# Shaping an antibody against a HicB antitoxin

Our target is a type II toxin-antitoxin system HicB family antitoxin from a Poribacteria bacterium.

Target sequence: MVAMGYKDYIAHIFYSEEDGCFVGDLVGIRDIVCFHADSLEEIRTVFEETVNDYVLMCEELGRPAQKPVLENQAVAAG

Starting antibody Fv, each chain numbered sequentially: VH: QVQLVQSGAEVKKPGSSVKVSCKASGGARGIGALSWVRQAPGQGLEWMGGIVPFPGNTNYAQKFQGRVTITADESTSTAYMELSSLRSEDTAVYYCARITFLDEEILLHVWGQGTTVTVSS VL: QSVLTQPPSVSEAPRQRVTISCSGSSSNIGSYRINWYQQLPGKAPKLLIYYDDHRVSGVSDRFSGSKSGTSASLAISGLQSEDEADYYCAAADISKFTVVFGGGTQLTVL

Computed backbone of the complex, before any changes:
Amino acid sequence: MVAMGYKDYIAHIFYSEEDGCFVGDLVGIRDIVCFHADSLEEIRTVFEETVNDYVLMCEELGRPAQKPVLENQAVAAG
Amino acid sequence: QVQLVQSGAEVKKPGSSVKVSCKASGGARGIGALSWVRQAPGQGLEWMGGIVPFPGNTNYAQKFQGRVTITADESTSTAYMELSSLRSEDTAVYYCARITFLDEEILLHVWGQGTTVTVSS
Amino acid sequence: QSVLTQPPSVSEAPRQRVTISCSGSSSNIGSYRINWYQQLPGKAPKLLIYYDDHRVSGVSDRFSGSKSGTSASLAISGLQSEDEADYYCAAADISKFTVVFGGGTQLTVL
């Protein structure tokens, strides 16, 4: 399992043997936001597109996009 | 912003099948989770089923179980609904609508323009 | 059987207020969030309100939703001719991956 970050969102990514691809989901939020890609080269791009789409969709619905709840570990600056 | 564009109108004979497409543009790659909803002339909205393209989970309304198949092609950002063994009662406008999962809810915020399917003997 | 019951039609004069009801068939409707869709003649449905009372961005505050017990309501104040449409309530069960629509209500502004 691999973790990636973008615009304050964190995704957990793993390889699914059953589906033959990489699977990711945003963690620390109640909304369900998932994505997948056939390769590690693609997964970063798909992750970033997914986050951007999620934020835009929340704006269209007139609600704030949820921000992940981080554990007691501080996120390193920049 | 995401937009859904559906295939054109179809005229079909009873006993045949129809396959309607729904293509997404303007958002994240892939079609996303999707519902199909139909509306017979002068009637209300009727949920047919939906798909979460990954891992490919589907569920169908009981009325359509066994006649409807919903699929997705992530590489072309296109979903399909195929309805078999058509009857005159299947004459309707068929809509695709993107499923948004917010706070454990299913919302249908983005809709396709609808595809008219006419089944005539 | 999950059934959402709406009156088939309602009507009211311009600038007045109308309420469209949506009631469930059993004691569990209070466990579901109710969404409301507007369908203008010849158009696809449009989400107006979700989570019982949350308006989609750009929807006029003349539209409001509420839920009490086994019944939900859509209220429209300051009625205008462009409000003439069909209105559908809906409920979803994410765990069963199902959506149910009400039968729809035709609004006429006389």

The structures and outcomes we discuss are computed rather than measured, so real binding may differ.

## 1. VH alanine 28 to proline

The variant with VH alanine 28 changed to proline shows better predicted binding. In CDR-H1, alanine touches only the target's Glu49, while proline also reaches Thr50 and Asp53 on the same helix. Its ring probably adds surface and steadies the loop. Elsewhere, VH Asp103 gains a salt bridge to target Arg63, and VL Ser57 gains hydrogen bonds to the target's backbone. This mutant becomes the current lead.

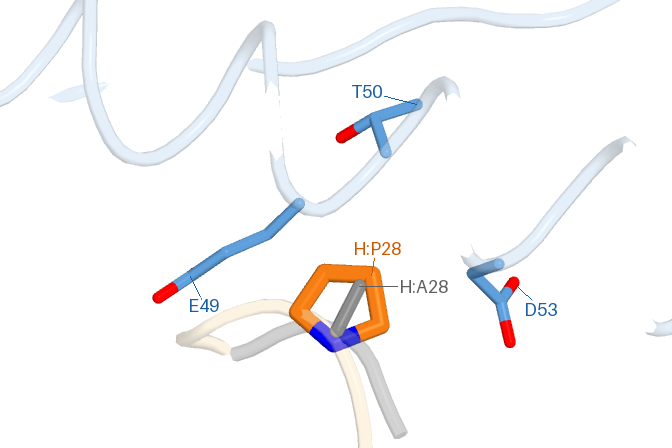
VH alanine 28 (gray) to proline (orange), with target Glu49, Thr50 and Asp53 in blue. Only one of the repeated predictions is pictured each time, with dashes for its possible hydrogen bonds; the text counts only contacts that most of the models share.

## 2. VH arginine 29 to tyrosine

Should we change VH arginine 29 to tyrosine, recognition is expected to deteriorate. Arginine holds the target's Glu49 through a salt bridge and a backbone hydrogen bond. Tyrosine keeps a contact with target Val46 and finds Ala37 and Asp38, but these apparently cannot repay the loss of Glu49.

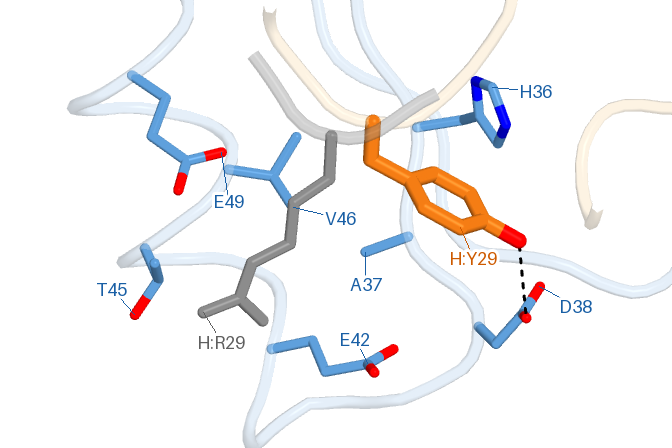
VH arginine 29 to tyrosine, with target Ala37, Asp38, Val46 and Glu49.

## 3. VH arginine 29 to alanine, leucine 102 to glutamate

When we introduce VH arginine 29 to alanine and leucine 102 to glutamate, predicted binding is greatly weakened. No reliable pose emerges, so we reason from the current lead. Alanine cannot form the salt bridge to target Glu49, and glutamate puts a negative charge where CDR-H3 meets target Asp31 and Leu61. Either could be responsible.

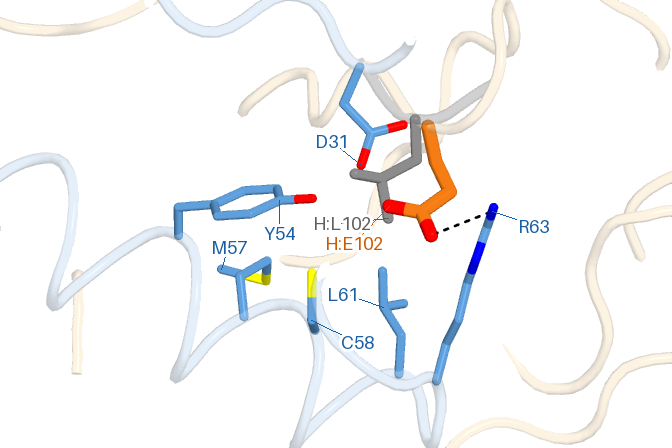
VH leucine 102 to glutamate, with target Asp31, Leu61 and Arg63.

## 4. VH proline 28 to glycine, VL serine 57 to threonine

After we change VH proline 28 to glycine and VL serine 57 to threonine, modelled binding deteriorates. Threonine preserves serine's contacts in CDR-L2. Glycine trades the ring's packing for a backbone hydrogen bond to target Asp53, while the salt bridges from VH Arg98 to target Asp53 and VH Asp103 to target Arg63 disappear. We might suspect the flexible glycine, though the pair cannot prove it.

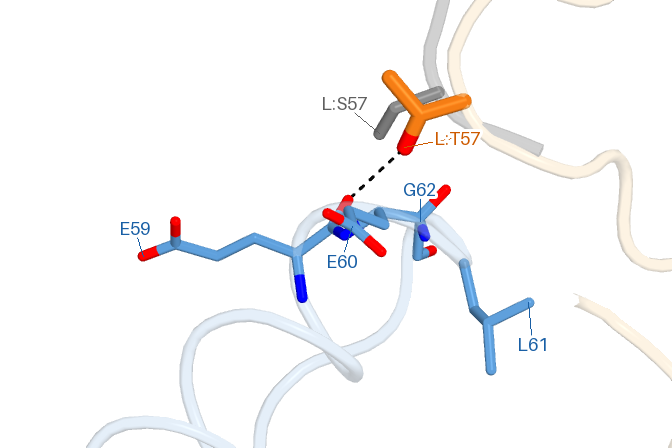
VL serine 57 to threonine, with target Glu59, Glu60 and Gly62.

## 5. VH arginine 29 to glutamine, phenylalanine 54 to aspartate

The mutant combining VH arginine 29 to glutamine with phenylalanine 54 to aspartate shows far poorer predicted binding. Its placement is uncertain, but both changes make the antibody more negative against an acidic surface. Glutamine removes the charge paired with target Glu49, and aspartate, replacing a CDR-H2 ring beside target Asp19, may be repelled.

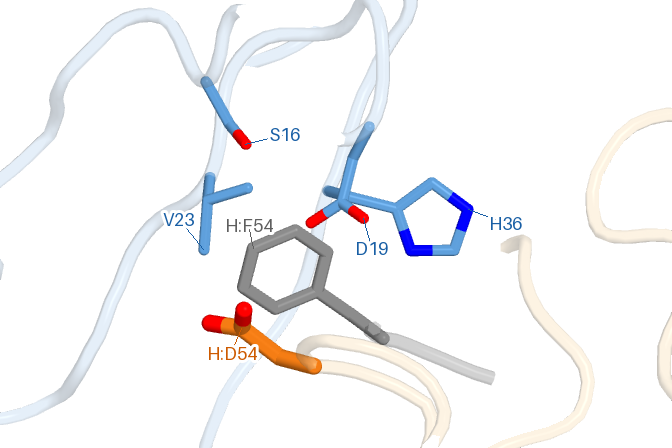
VH phenylalanine 54 to aspartate, with target Asp19, Val23 and His36.

## 6. VH phenylalanine 54 to arginine

Should we instead change VH phenylalanine 54 to arginine, predicted recognition continues about unaltered. The ring rests against target Asp19 and Val23, whereas arginine only grazes Asp19. So the aromatic packing seems dispensable, although the current lead keeps phenylalanine.

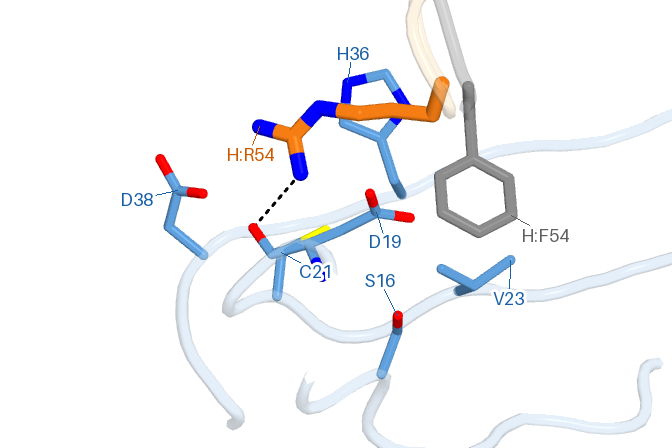
VH phenylalanine 54 to arginine, with target Asp19, Cys21, Val23 and His36.

## 7. VH leucine 102 to tyrosine, aspartate 103 to glutamate

When VH leucine 102 to tyrosine and aspartate 103 to glutamate enter the current lead, computed binding is sharply weakened. Aspartate forms salt bridges with the target's Arg30 and Arg63 and hydrogen bonds with Asp31 and Gln66. A longer acid or a bulkier neighbour could upset that network, but without a dependable structure we cannot say which.

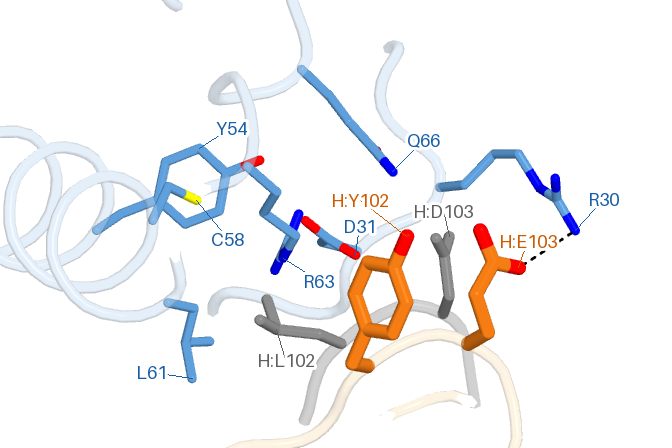
VH leucine 102 to tyrosine and aspartate 103 to glutamate, with target Arg30, Asp31 and Arg63.

## 8. VH leucine 102 to isoleucine

Predicted binding after VH leucine 102 to isoleucine remains comparable. Both side chains lie against target Asp31, Leu61 and Arg63, and isoleucine adds Tyr54. The site seems to accept another aliphatic residue of the same size, and we stay with leucine.

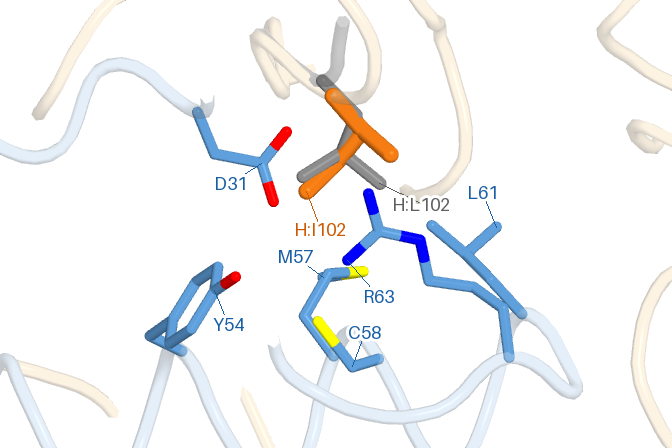
VH leucine 102 to isoleucine, with target Asp31, Tyr54, Leu61 and Arg63.

## 9. VH proline 28 to asparagine, proline 55 to arginine

The mutant with VH proline 28 to asparagine and proline 55 to arginine shows poorer modelled binding. In CDR-H2, arginine replaces a faint contact with target Asp19 by a salt bridge to Asp25. Asparagine, however, only skims the helix that proline sat against. VH Arg98 also loses target Asp53, and VH Arg29 loses its backbone bond to target Glu49. These losses appear to outweigh the new bridge.

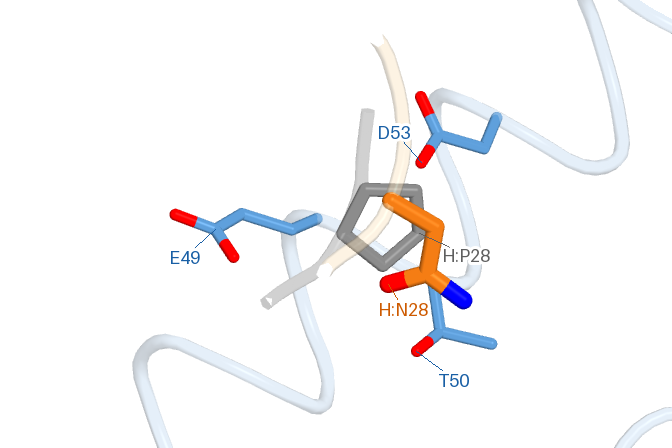
VH proline 28 to asparagine, with target Glu49, Thr50 and Asp53.

## 10. VL tyrosine 50 to lysine, valine 56 to tryptophan

Should we change VL tyrosine 50 to lysine and valine 56 to tryptophan, recognition is predicted to deteriorate severely. Both original residues press against target Leu61, and the framework tyrosine also bonds to its backbone. The mutant cannot be placed with confidence, but added charge or bulk may spoil this hydrophobic fit.

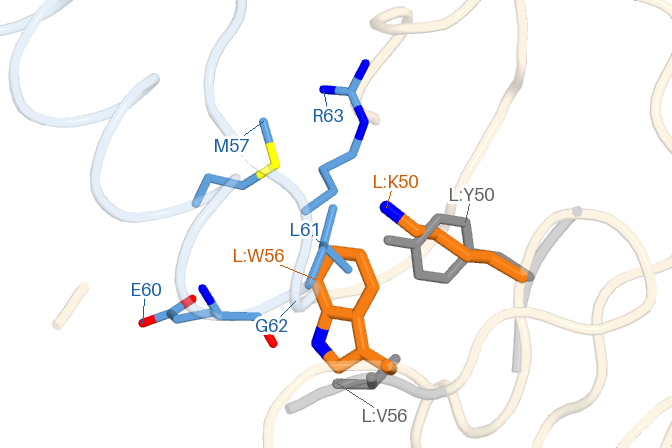
VL tyrosine 50 to lysine and valine 56 to tryptophan, overlaid on the earlier pose, with target Leu61 and Arg63.

## 11. VH leucine 102 to tryptophan

When VH leucine 102 to tryptophan is introduced, predicted binding is weakened. Yet tryptophan keeps leucine's partners and adds target Tyr54, Met57 and Cys58. The contacts do not explain this result; perhaps the large ring fits only with strain.

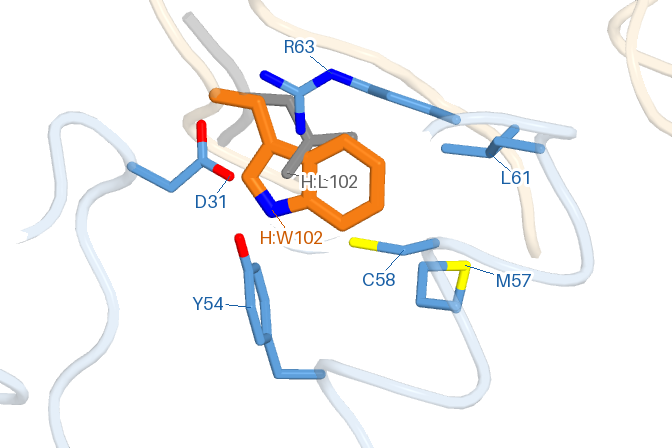
VH leucine 102 to tryptophan, with target Tyr54, Met57, Cys58 and Leu61.

## 12. VH phenylalanine 54 to valine, threonine 100 to asparagine

After VH phenylalanine 54 to valine and threonine 100 to asparagine, computed binding improves. Valine keeps target Asp19 and exchanges Val23 for Cys21 and His36, perhaps sitting more comfortably on these strands. In CDR-H3, asparagine touches target Met57 just as threonine does. We cannot divide the credit, and both changes join the current lead.

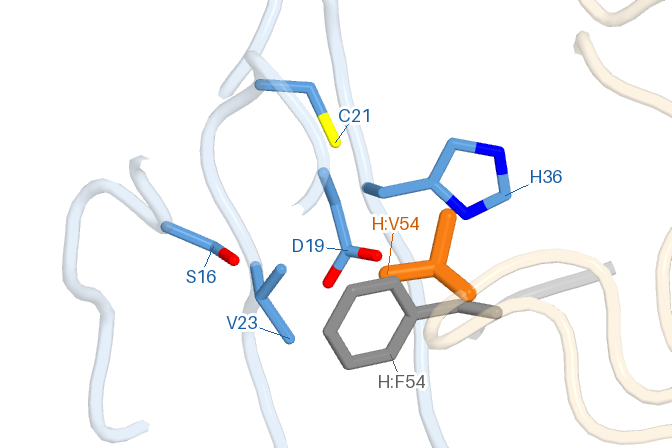
VH phenylalanine 54 to valine, with target Asp19, Cys21, Val23 and His36.

## 13. VL isoleucine 94 to leucine

The VL isoleucine 94 to leucine mutant shows essentially unchanged predicted binding. Either side chain merely brushes target Ile32 from CDR-L3, so there is probably little at stake. We keep isoleucine.

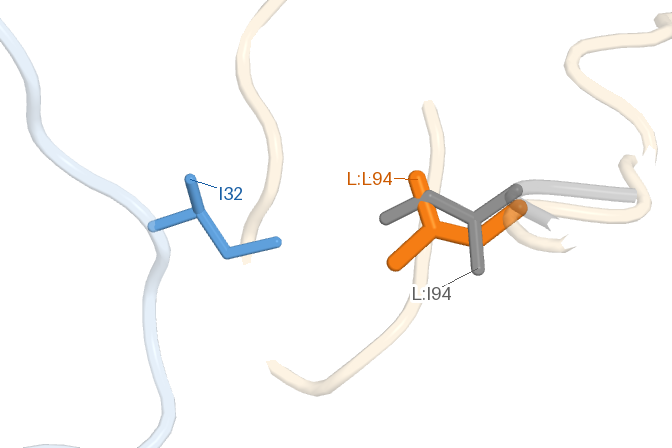
VL isoleucine 94 to leucine, with target Ile32.

## 14. VH proline 55 to arginine, VL isoleucine 94 to leucine

Should we pair VH proline 55 to arginine with VL isoleucine 94 to leucine, recognition is expected to stay much the same. Leucine still only grazes target Ile32. Arginine again bridges to target Asp25, but VH Val54 loses target Asp19, which may cancel the gain. We adopt neither change. Notice that this makes asparagine the likelier culprit in mutant 9.

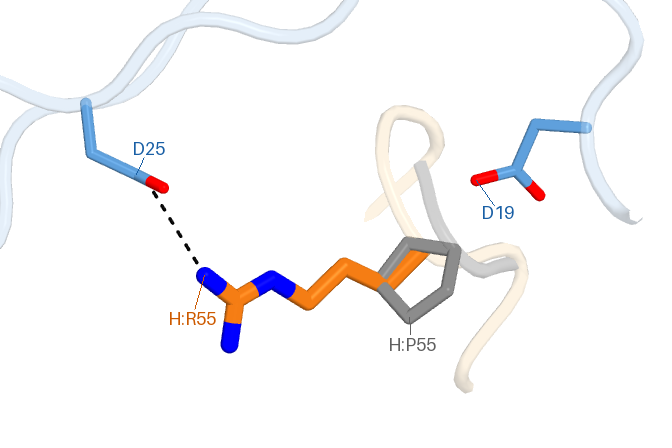
VH proline 55 to arginine, with target Asp19 and Asp25.

## 15. VH leucine 102 to phenylalanine, leucine 107 to proline

When we introduce VH leucine 102 to phenylalanine and leucine 107 to proline, modelled binding is greatly weakened, and no trustworthy pose results. Phenylalanine may crowd leucine's place against target Asp31, Met57 and Arg63. VH Leu107 scarcely reaches target Leu61, but proline there could distort CDR-H3.

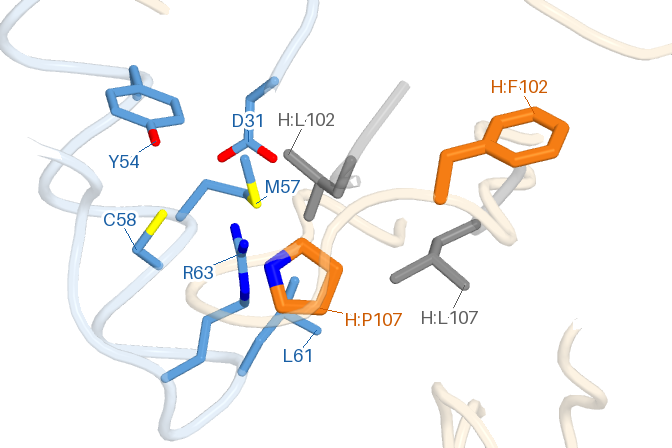
VH leucine 102 to phenylalanine and leucine 107 to proline, overlaid on the earlier pose, with target Asp31, Met57 and Leu61.

## 16. VH phenylalanine 101 to leucine, VL serine 57 to histidine

After VH phenylalanine 101 to leucine and VL serine 57 to histidine, predicted binding remains comparable. Leucine retains the packing against target Ile32, while histidine gives up serine's against target Glu60. Both keep their backbone-to-backbone hydrogen bonds to those residues, which may explain the tolerance. The current lead stands.

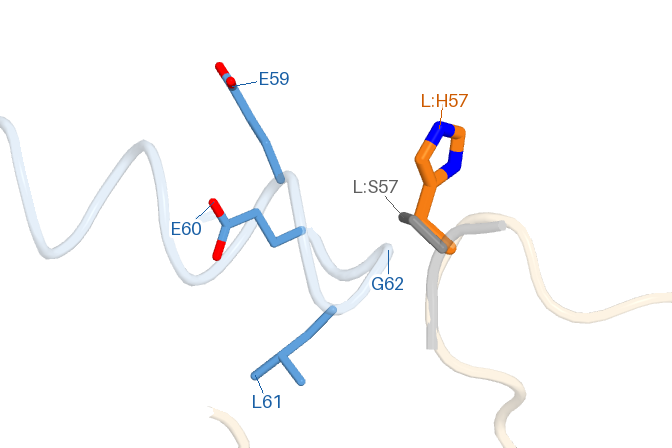
VL serine 57 to histidine, with target Glu59, Glu60 and Gly62.

## 17. VH proline 28 to glutamine

The VH proline 28 to glutamine mutant shows poorer predicted binding. Of proline's partners on the target helix, glutamine keeps only Thr50. VH Arg98 again loses its salt bridge to target Asp53, suggesting that this position influences the pairing nearby.

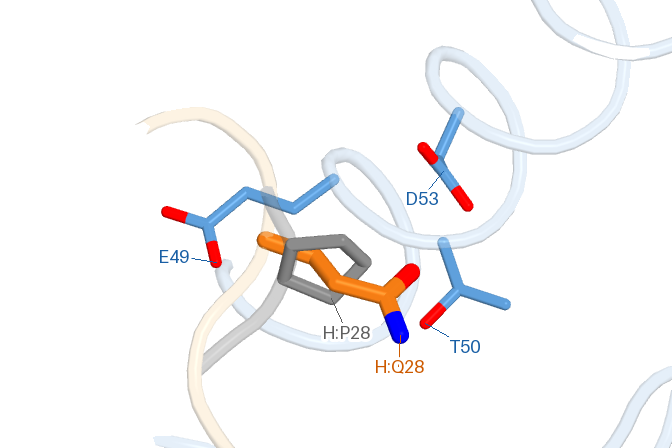
VH proline 28 to glutamine, with target Glu49, Thr50 and Asp53.

## What this target wants

Our best design is mutant 12, carrying VH alanine 28 to proline, phenylalanine 54 to valine and threonine 100 to asparagine. Its predicted binding is far better than that of the starting antibody, with moderate confidence in the interface.

Final sequence: VH: QVQLVQSGAEVKKPGSSVKVSCKASGGPRGIGALSWVRQAPGQGLEWMGGIVPVPGNTNYAQKFQGRVTITADESTSTAYMELSSLRSEDTAVYYCARINFLDEEILLHVWGQGTTVTVSS VL: QSVLTQPPSVSEAPRQRVTISCSGSSSNIGSYRINWYQQLPGKAPKLLIYYDDHRVSGVSDRFSGSKSGTSASLAISGLQSEDEADYYCAAADISKFTVVFGGGTQLTVL

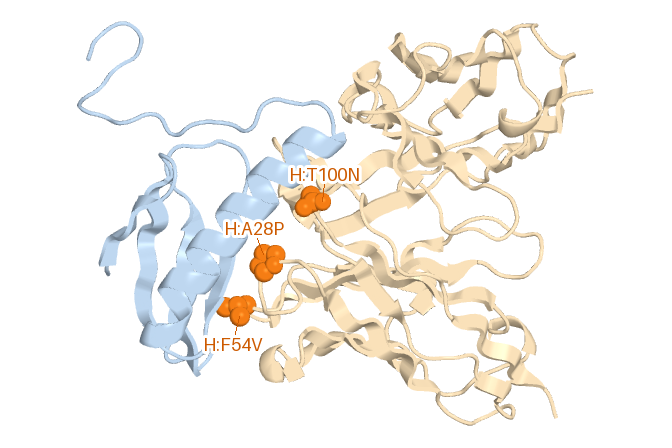
The final complex, with the target pale blue, the antibody pale orange and the changed side chains as orange spheres.

Along the target's acidic helix, the predictions favor proline at VH 28, with VH Arg29 and Arg98 pairing with target Glu49 and Asp53. In CDR-H3, they favor a medium aliphatic residue at VH 102, beside VH Asp103, which pairs with target Arg30. VL Tyr50 and Val56 appear to suit target Leu61, and VH Val54 and Asn100 are favored together, though each pair is only judged jointly. VH 101 and VL 57, which bond through their backbones, look more forgiving.

The predictions discourage replacing VH Arg29, putting glycine or an amide at VH 28, and placing aromatic rings at VH 102. New acids facing target Asp19 or Asp31 are also suspect, though we see them only in double mutants. And extra contacts alone, even a new salt bridge, need not improve predicted binding.